The nanobody covered a surface of the Clostridium PHP domain protein formed by helices bearing exposed hydrophobic side chains and lysines, beside loops rich in histidines and basic residues. All structures and binding effects described here were computed, and none was measured.

Target sequence: MMNIDFHVHGLLSKKSKFDEELFLQAIENAKENGLNAFVLCEHFNAKDIYSIQSYLRENYEYEYDRYIVNDFSVFIGMEIDIKNEGHVILCGNRDNIEEIRKNLEDYITKPNFIDFEELLDMGEKCECLMIGSHPYRETHKLYLQPKELLKRLHALDLNATDIHSRGLEIVENEVKNLSQELNISYVTGSDSHYPIQLGSVRTIFNKNISTVKELINLIRENKYKVEVSKAIDLKVFSAKITKQYIKEKIIELDNKKIDI

Starting nanobody sequence: QVQLQESGGGLVQAGDSLRLSCAASGRTDNIYPMGWFRQAPGKEREFVAASRYNGFAADSVKGRFTISRNNAKNTVYLQMNSLKPEDTAVYYCVALVYDEDDDDDDDDDLVYWGQGTQVTVSS

This is the structural model for those sequences.
Amino acid sequence: MMNIDFHVHGLLSKKSKFDEELFLQAIENAKENGLNAFVLCEHFNAKDIYSIQSYLRENYEYEYDRYIVNDFSVFIGMEIDIKNEGHVILCGNRDNIEEIRKNLEDYITKPNFIDFEELLDMGEKCECLMIGSHPYRETHKLYLQPKELLKRLHALDLNATDIHSRGLEIVENEVKNLSQELNISYVTGSDSHYPIQLGSVRTIFNKNISTVKELINLIRENKYKVEVSKAIDLKVFSAKITKQYIKEKIIELDNKKIDI
Amino acid sequence: QVQLQESGGGLVQAGDSLRLSCAASGRTDNIYPMGWFRQAPGKEREFVAASRYNGFAADSVKGRFTISRNNAKNTVYLQMNSLKPEDTAVYYCVALVYDEDDDDDDDDDLVYWGQGTQVTVSS
């Protein structure tokens, strides 16, 4: 049985440095909250995006399409900004994900993001799992993209941050209705940037999965369940407050070191 | 900019009640989560309770503390019943304002803190 979160960030923000101890804390918090896998999908334009991938390559076994980190499965992806507007998660083999990032180098700065169709072409060529992130988020309204393009996604993201922000009933209905209109599925993503948020949502498969191709097949067949934690508001609120507090403390410490 | 003003702290005995208030000013056109953290001497700040559309509280205070909210006044209230000496802390109001379309990062939320109000529960 696999309990997976499809939307996880290991970095505190796009501008934050990779912190190995914080990443391992995220793995342990995920395990303690009943997960045994997640998709690590850093923002594609995060300054330290390569550091976490290099850390994984140097320290952990890679089997089929995921790293094994202390008996926890870490699938590799990116969350990518697209033109006019929204986010798309690509999850795939680590070499394909890194190649896609190189091909996105000209598109890393707003407003010069890649066209949605071009990104879909890249994802399909590299056989990636393609998830539409938080499609109704006010700052990244993916739902406005052309429906013929949205139908090429494998799933939409029932997002824990959106649920906390706008309420479970509203967000679940929006995502369910859009997925039905497009004839695609939906999965869950915490959108975690701090370990406390892990376990807020999960997608449950009846077997362990080691390849992205099998993830795509099972998502297309709707052979899974989704679950929203009753503690979701506590997890998301506490994570966001703690994240900001820690970011401020890091800035204070860095300023002291610069003055040396 | 959001400014938070707490009130209602004080010295009470175990078993007593207190009601904390926190009024927000500045950004009043959206409903954003507001709530309370507390910091006991020698400890880190810990979550107590918060509300946006629904209230939620830490397990340590469930059943004793109740969060409520007046959206017309942008004010959140913490009703603290059956107070224990271990509830002694500085109670900080906090607001989490989701960042509107930021140019670089959709996870940069704005967090605002009040100045804190002391709650002391004597045995």

Numbering is sequential along each chain, not by an antibody scheme, and residues belong to the nanobody unless marked as the target's. Initially, framework and CDR side chains surrounded target Phe237 and Ile241, while the acidic CDR3 reached toward target lysines and Arg137. Each trial was compared with the parent sequence, the best design up to that point.

The first trial, R52N in CDR2, was predicted to improve binding. Arg52 had hydrogen-bonded to the backbone of target Ser165. Asn52 instead lay against target His164 and hydrogen-bonded to its backbone, its side chain and target Asp233, suggesting that a short amide suited this polar spot. Tyr53 also gained contact with target Arg166 and Gly167, although Tyr98 lost a hydrogen bond. R52N was carried forward.

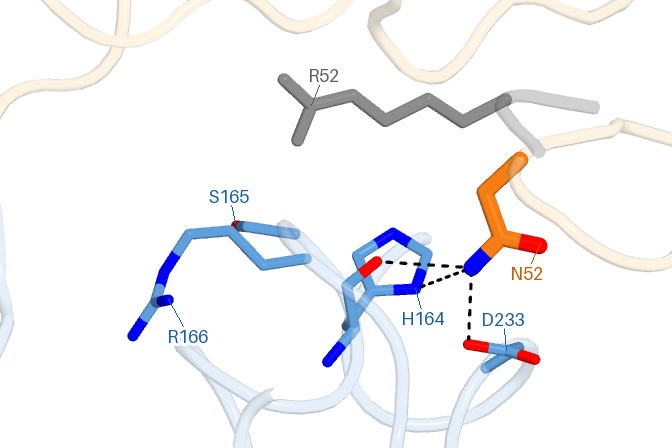
R52N near target His164, Ser165 and Asp233, with the old side chain gray, the new one orange and target residues blue. Here and below, any dashes link polar atoms that lie close in one sampled model; the description keeps to bonds found in a majority of the models.

Y53F+D105N+D106S ranked about level with the parent sequence and was not kept. Phe53 preserved the ring's contacts with target Arg166 and Gly167. In CDR3, Asp105 had been peripheral, while Ser106 gave up a salt bridge to target Lys14 and hydrogen bonds to target His87 and His140. Relief of repulsion from target Asp81 may have offset those losses.

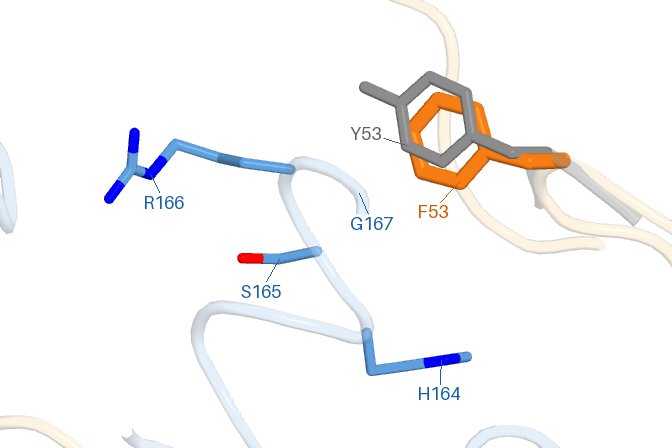
Y53F beside target Ser165, Arg166 and Gly167.

Y98W+D102N+D106E, all in CDR3, left predicted binding essentially unchanged. Positions 98 and 102 made little contact before or after. Glu106 formed a salt bridge with target Arg137 in place of Lys14, but approached target Glu79 and Asp191, apparently exchanging one mixed-charge environment for another.

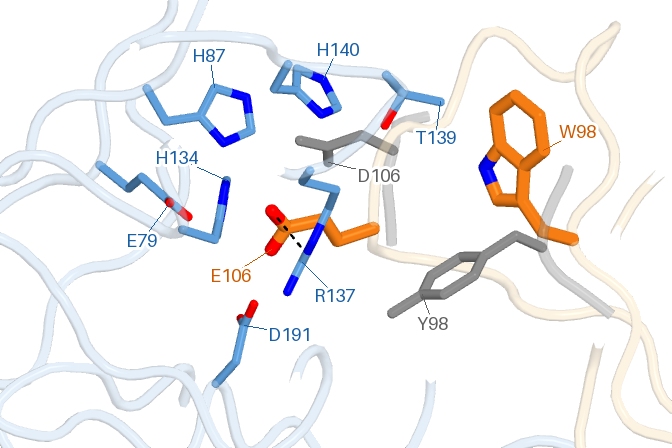
D106E and Y98W with target Glu79, Arg137, Thr139, His140 and Asp191.

Y53L+L96Y+Y98G ranked far worse, and no reliable binding arrangement emerged. Leu96 in CDR3 had rested against target Phe237, Lys240 and Ile241, where tyrosine may have been too bulky. Two aromatic rings were removed at the same time, however, so the cause remained unresolved.

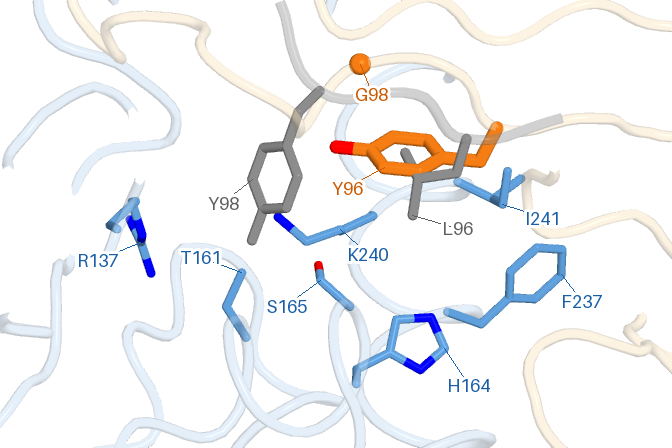
L96Y and Y98G with target Arg137, Phe237, Lys240 and Ile241.

P33K in CDR1 was expected to give a much weaker binder. Pro33 had nestled against target His164 and Phe237, whereas the lysine variant could not be placed with confidence. A long, charged side chain probably did not fit between these rings.

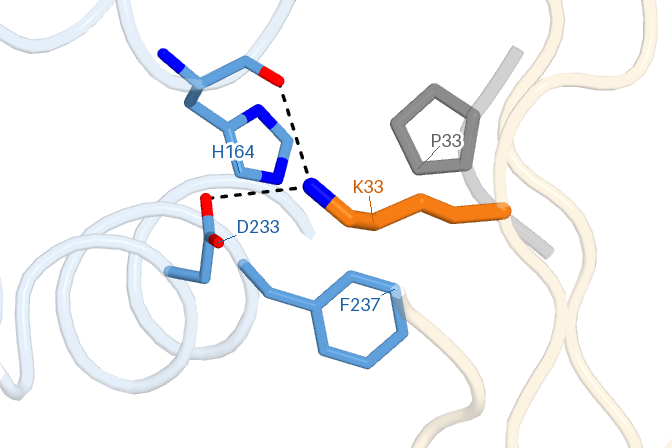
P33K near target His164, Asp233 and Phe237.

P33T+E100L+D109V ranked better and became the parent sequence. Thr33 kept the contact with target Phe237 and added a hydrogen bond to target His164, which neighboring Tyr32 now also touched. In CDR3, Leu100 only grazed target Thr139, and Val109 stayed against target Lys240 without the former salt bridge. The compact hydroxyl-bearing threonine was a plausible contributor, but its effect was not isolated.

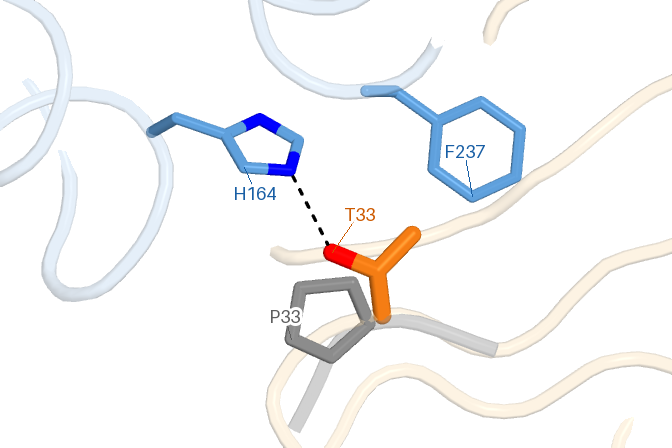
P33T with target His164 and Phe237.

F56K in CDR2 was predicted to impair binding severely. Phe56 had spanned target His164, Asp233, Leu234 and Phe237, but Lys56 held no lasting contact, and Asn52 lost a hydrogen bond to target His164. A flexible cation seemed a poor replacement for a ring on this largely nonpolar patch.

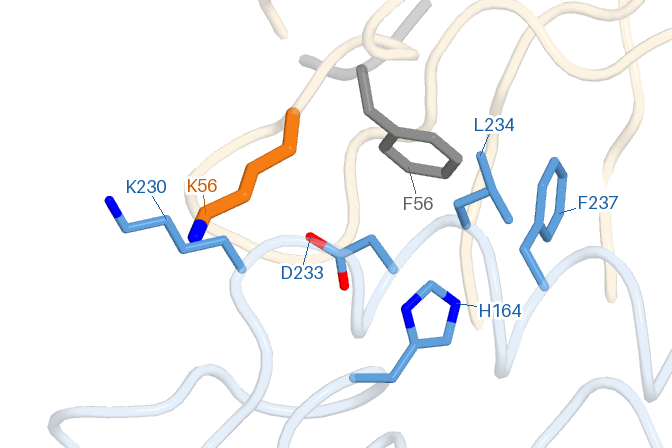
F56K with target His164, Asp233, Leu234 and Phe237.

F56L+L100V+D108N ranked much worse than the parent sequence. Leu56 reached target Asp233 and Leu234 but neither His164 nor Phe237. Val100 made no stable contact, and Asn108 in CDR3 lost the salt bridges to target Lys243 and Lys247. Although confounded, the result suggested that hydrophobicity alone was insufficient at position 56.

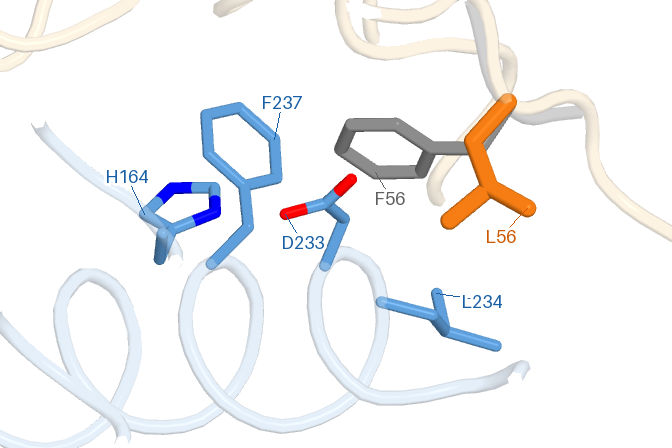
F56L beside target His164, Asp233, Leu234 and Phe237.

For F56I+D107Y, the prediction was a far weaker binder. Like leucine, Ile56 missed target His164 and Phe237. Tyr107 in CDR3 lay against target Arg137 and Thr161, forfeiting the aspartate's salt bridges to target Lys240 and Lys243 and its hydrogen bond to target His193. Either loss could have mattered, though all three replacements of Phe56 had accompanied large declines.

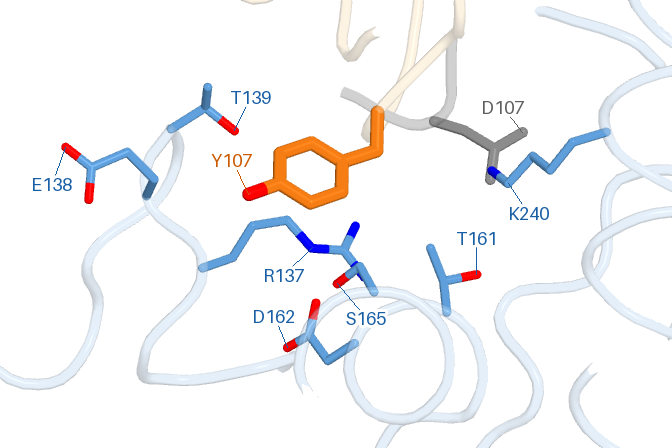
D107Y with target Arg137, Thr161 and Lys240.

T33P+A50S+Y53R also ranked far worse. Restoring proline removed the hydrogen bond to target His164, and Ser50 in CDR2 scarcely reached target Phe237, against which alanine had packed. Arg53 lost target Gly167 and sat beside the like-charged target Arg166. Phe56 lost contact with target Phe237 too, suggesting a general loosening that could not be assigned to one substitution.

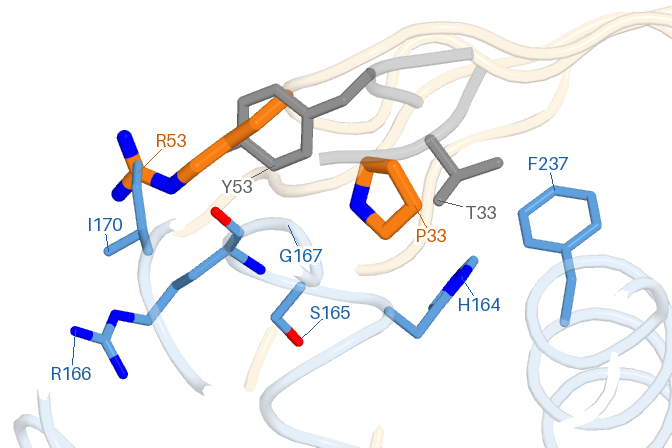
Y53R and T33P with target His164, Arg166, Gly167 and Phe237.

Y53H+L100V+D108G made no appreciable difference to predicted binding. His53 retained only target Gly167, and Val100 settled against target Thr139. Gly108 gave up the salt bridges to target Lys243 and Lys247, but Asp105 picked up the latter, so the acid-rich loop may have compensated.

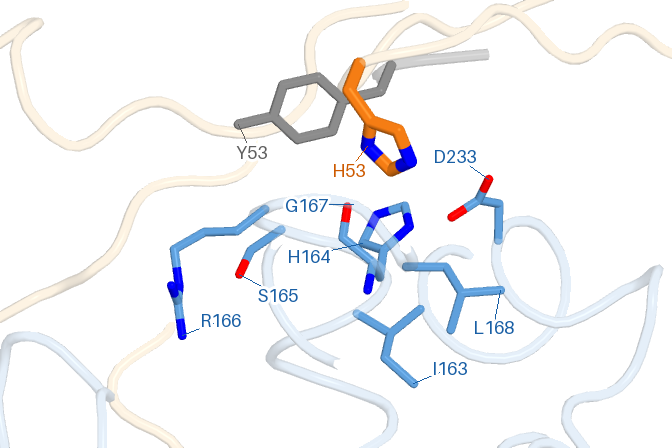
Y53H near target Ser165, Arg166 and Gly167.

D106Y ranked about the same as the parent sequence. Asp106 had formed a salt bridge with target Arg137 and a hydrogen bond with target His140, whereas tyrosine lay along target Arg137, Glu138 and Thr139. Together with the serine and glutamate variants, this suggested that position 106 did not require a charge.

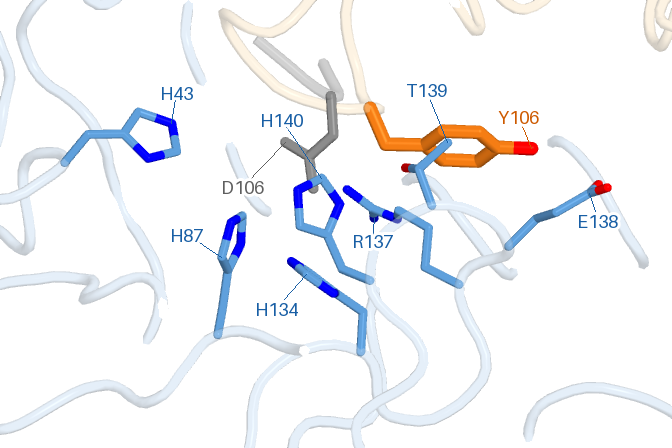
D106Y with target Arg137, Glu138, Thr139 and His140.

N54Q in CDR2 was predicted to be neutral. Asn54 had no persistent target contact, and the longer amide merely brushed target Asp233, consistent with a position at the rim of the interface.

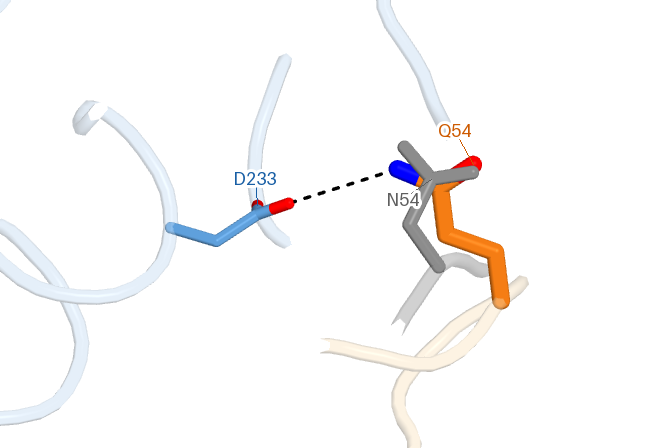
N54Q near target Asp233.

G55T+D108N was predicted to improve binding and was adopted. Position 55 in CDR2 had no steady contact as either residue, so the contacts explained no role for it. Asn108 traded the salt bridges to target Lys243 and Lys247 for a hydrogen bond to target Thr139. Val94 and Leu96 regained contact with target Phe237 and Lys240, respectively, while Asp106 lost its bonds to target Arg137 and His140.

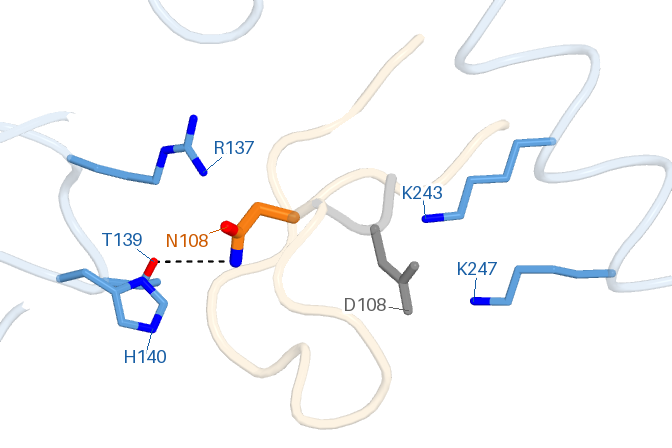
D108N with target Thr139, Lys243 and Lys247.

The reversion N108D ranked worse. Asp108 lost the hydrogen bond to target Thr139 without recovering its earlier salt bridges, and Tyr98 shifted from the target's Arg137–Thr139 loop to Ser165. This single substitution showed that the predictions preferred the neutral amide when Thr55 was present, perhaps because it could donate a hydrogen bond.

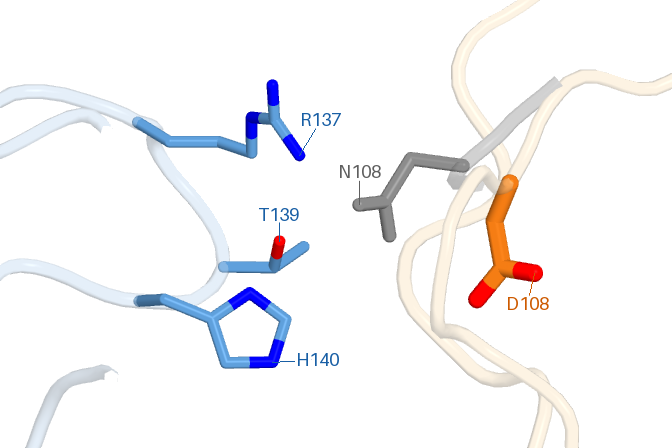
N108D with target Arg137, Thr139 and His140.

Y53H+L96V+D104E was expected to yield a weaker binder. His53 added a hydrogen bond to the backbone of target Ser165, and Glu104 in CDR3 gained a salt bridge to target Lys15. The shorter Val96, however, kept target Phe237 while losing Lys240 and Ile241. Because His53 had been tolerated earlier, reduced packing at position 96 was a likely, though unproven, cause.

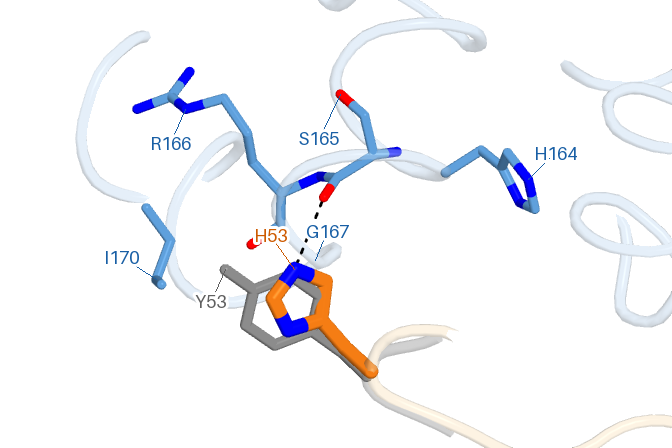
Y53H with target Ser165, Arg166 and Gly167.

V97A+L110I in CDR3 ranked on a par with the parent sequence and was not retained. Neither position made steady target contact before or after. Tyr98 again moved to target Ser165, suggesting that this shift alone did not explain the two preceding declines.

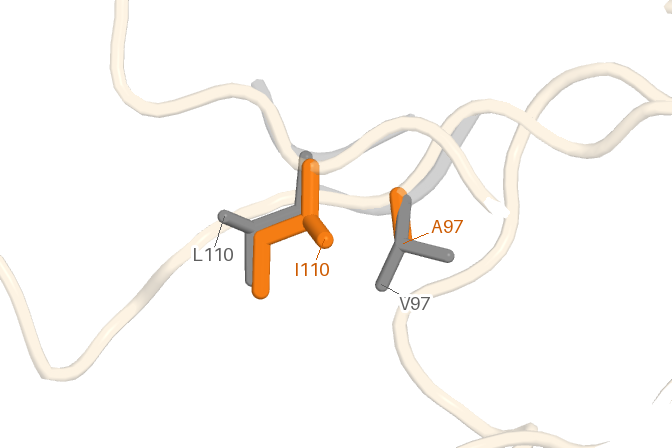
V97A and L110I, with no target residue close enough to be drawn.

The best design came from the fourteenth trial and carried P33T+R52N+G55T+E100L+D108N+D109V. It ranked far better than the starting nanobody, with a confidently modelled interface.

Final nanobody sequence: QVQLQESGGGLVQAGDSLRLSCAASGRTDNIYTMGWFRQAPGKEREFVAASNYNTFAADSVKGRFTISRNNAKNTVYLQMNSLKPEDTAVYYCVALVYDLDDDDDDDNVLVYWGQGTQVTVSS

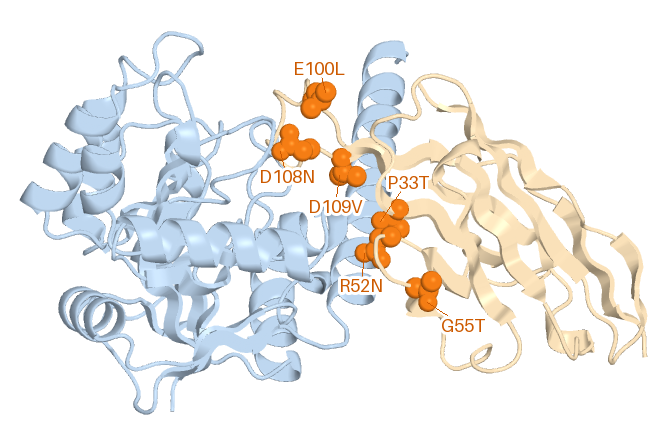
The final complex, with the target pale blue, the nanobody pale orange and side chains differing from the start as orange spheres.

Overall, the predictions favored close nonpolar packing on target Leu234, Phe237 and Ile241, supplied by Phe56, Leu96, Ala50 and Val94 and by the untested framework residues Phe37, Phe47 and Trp113. Position 56 appeared to need an aromatic ring, and position 96 a leucine-sized side chain. Around target His164 and Asp233, they favored short hydrogen-bonding residues, Asn52 and probably Thr33, with a ring at position 53 against target Arg166 and Gly167. In CDR3, neutral Asn108 was preferred beside target Thr139, while Asp105 and Asp107 paired with the target's lysines and position 106 was permissive. The substitutions to avoid were lysine at 33 or 56 and, on the evidence of combined changes only, aliphatic residues at 56, a larger or smaller residue at 96, and loss of Asp107.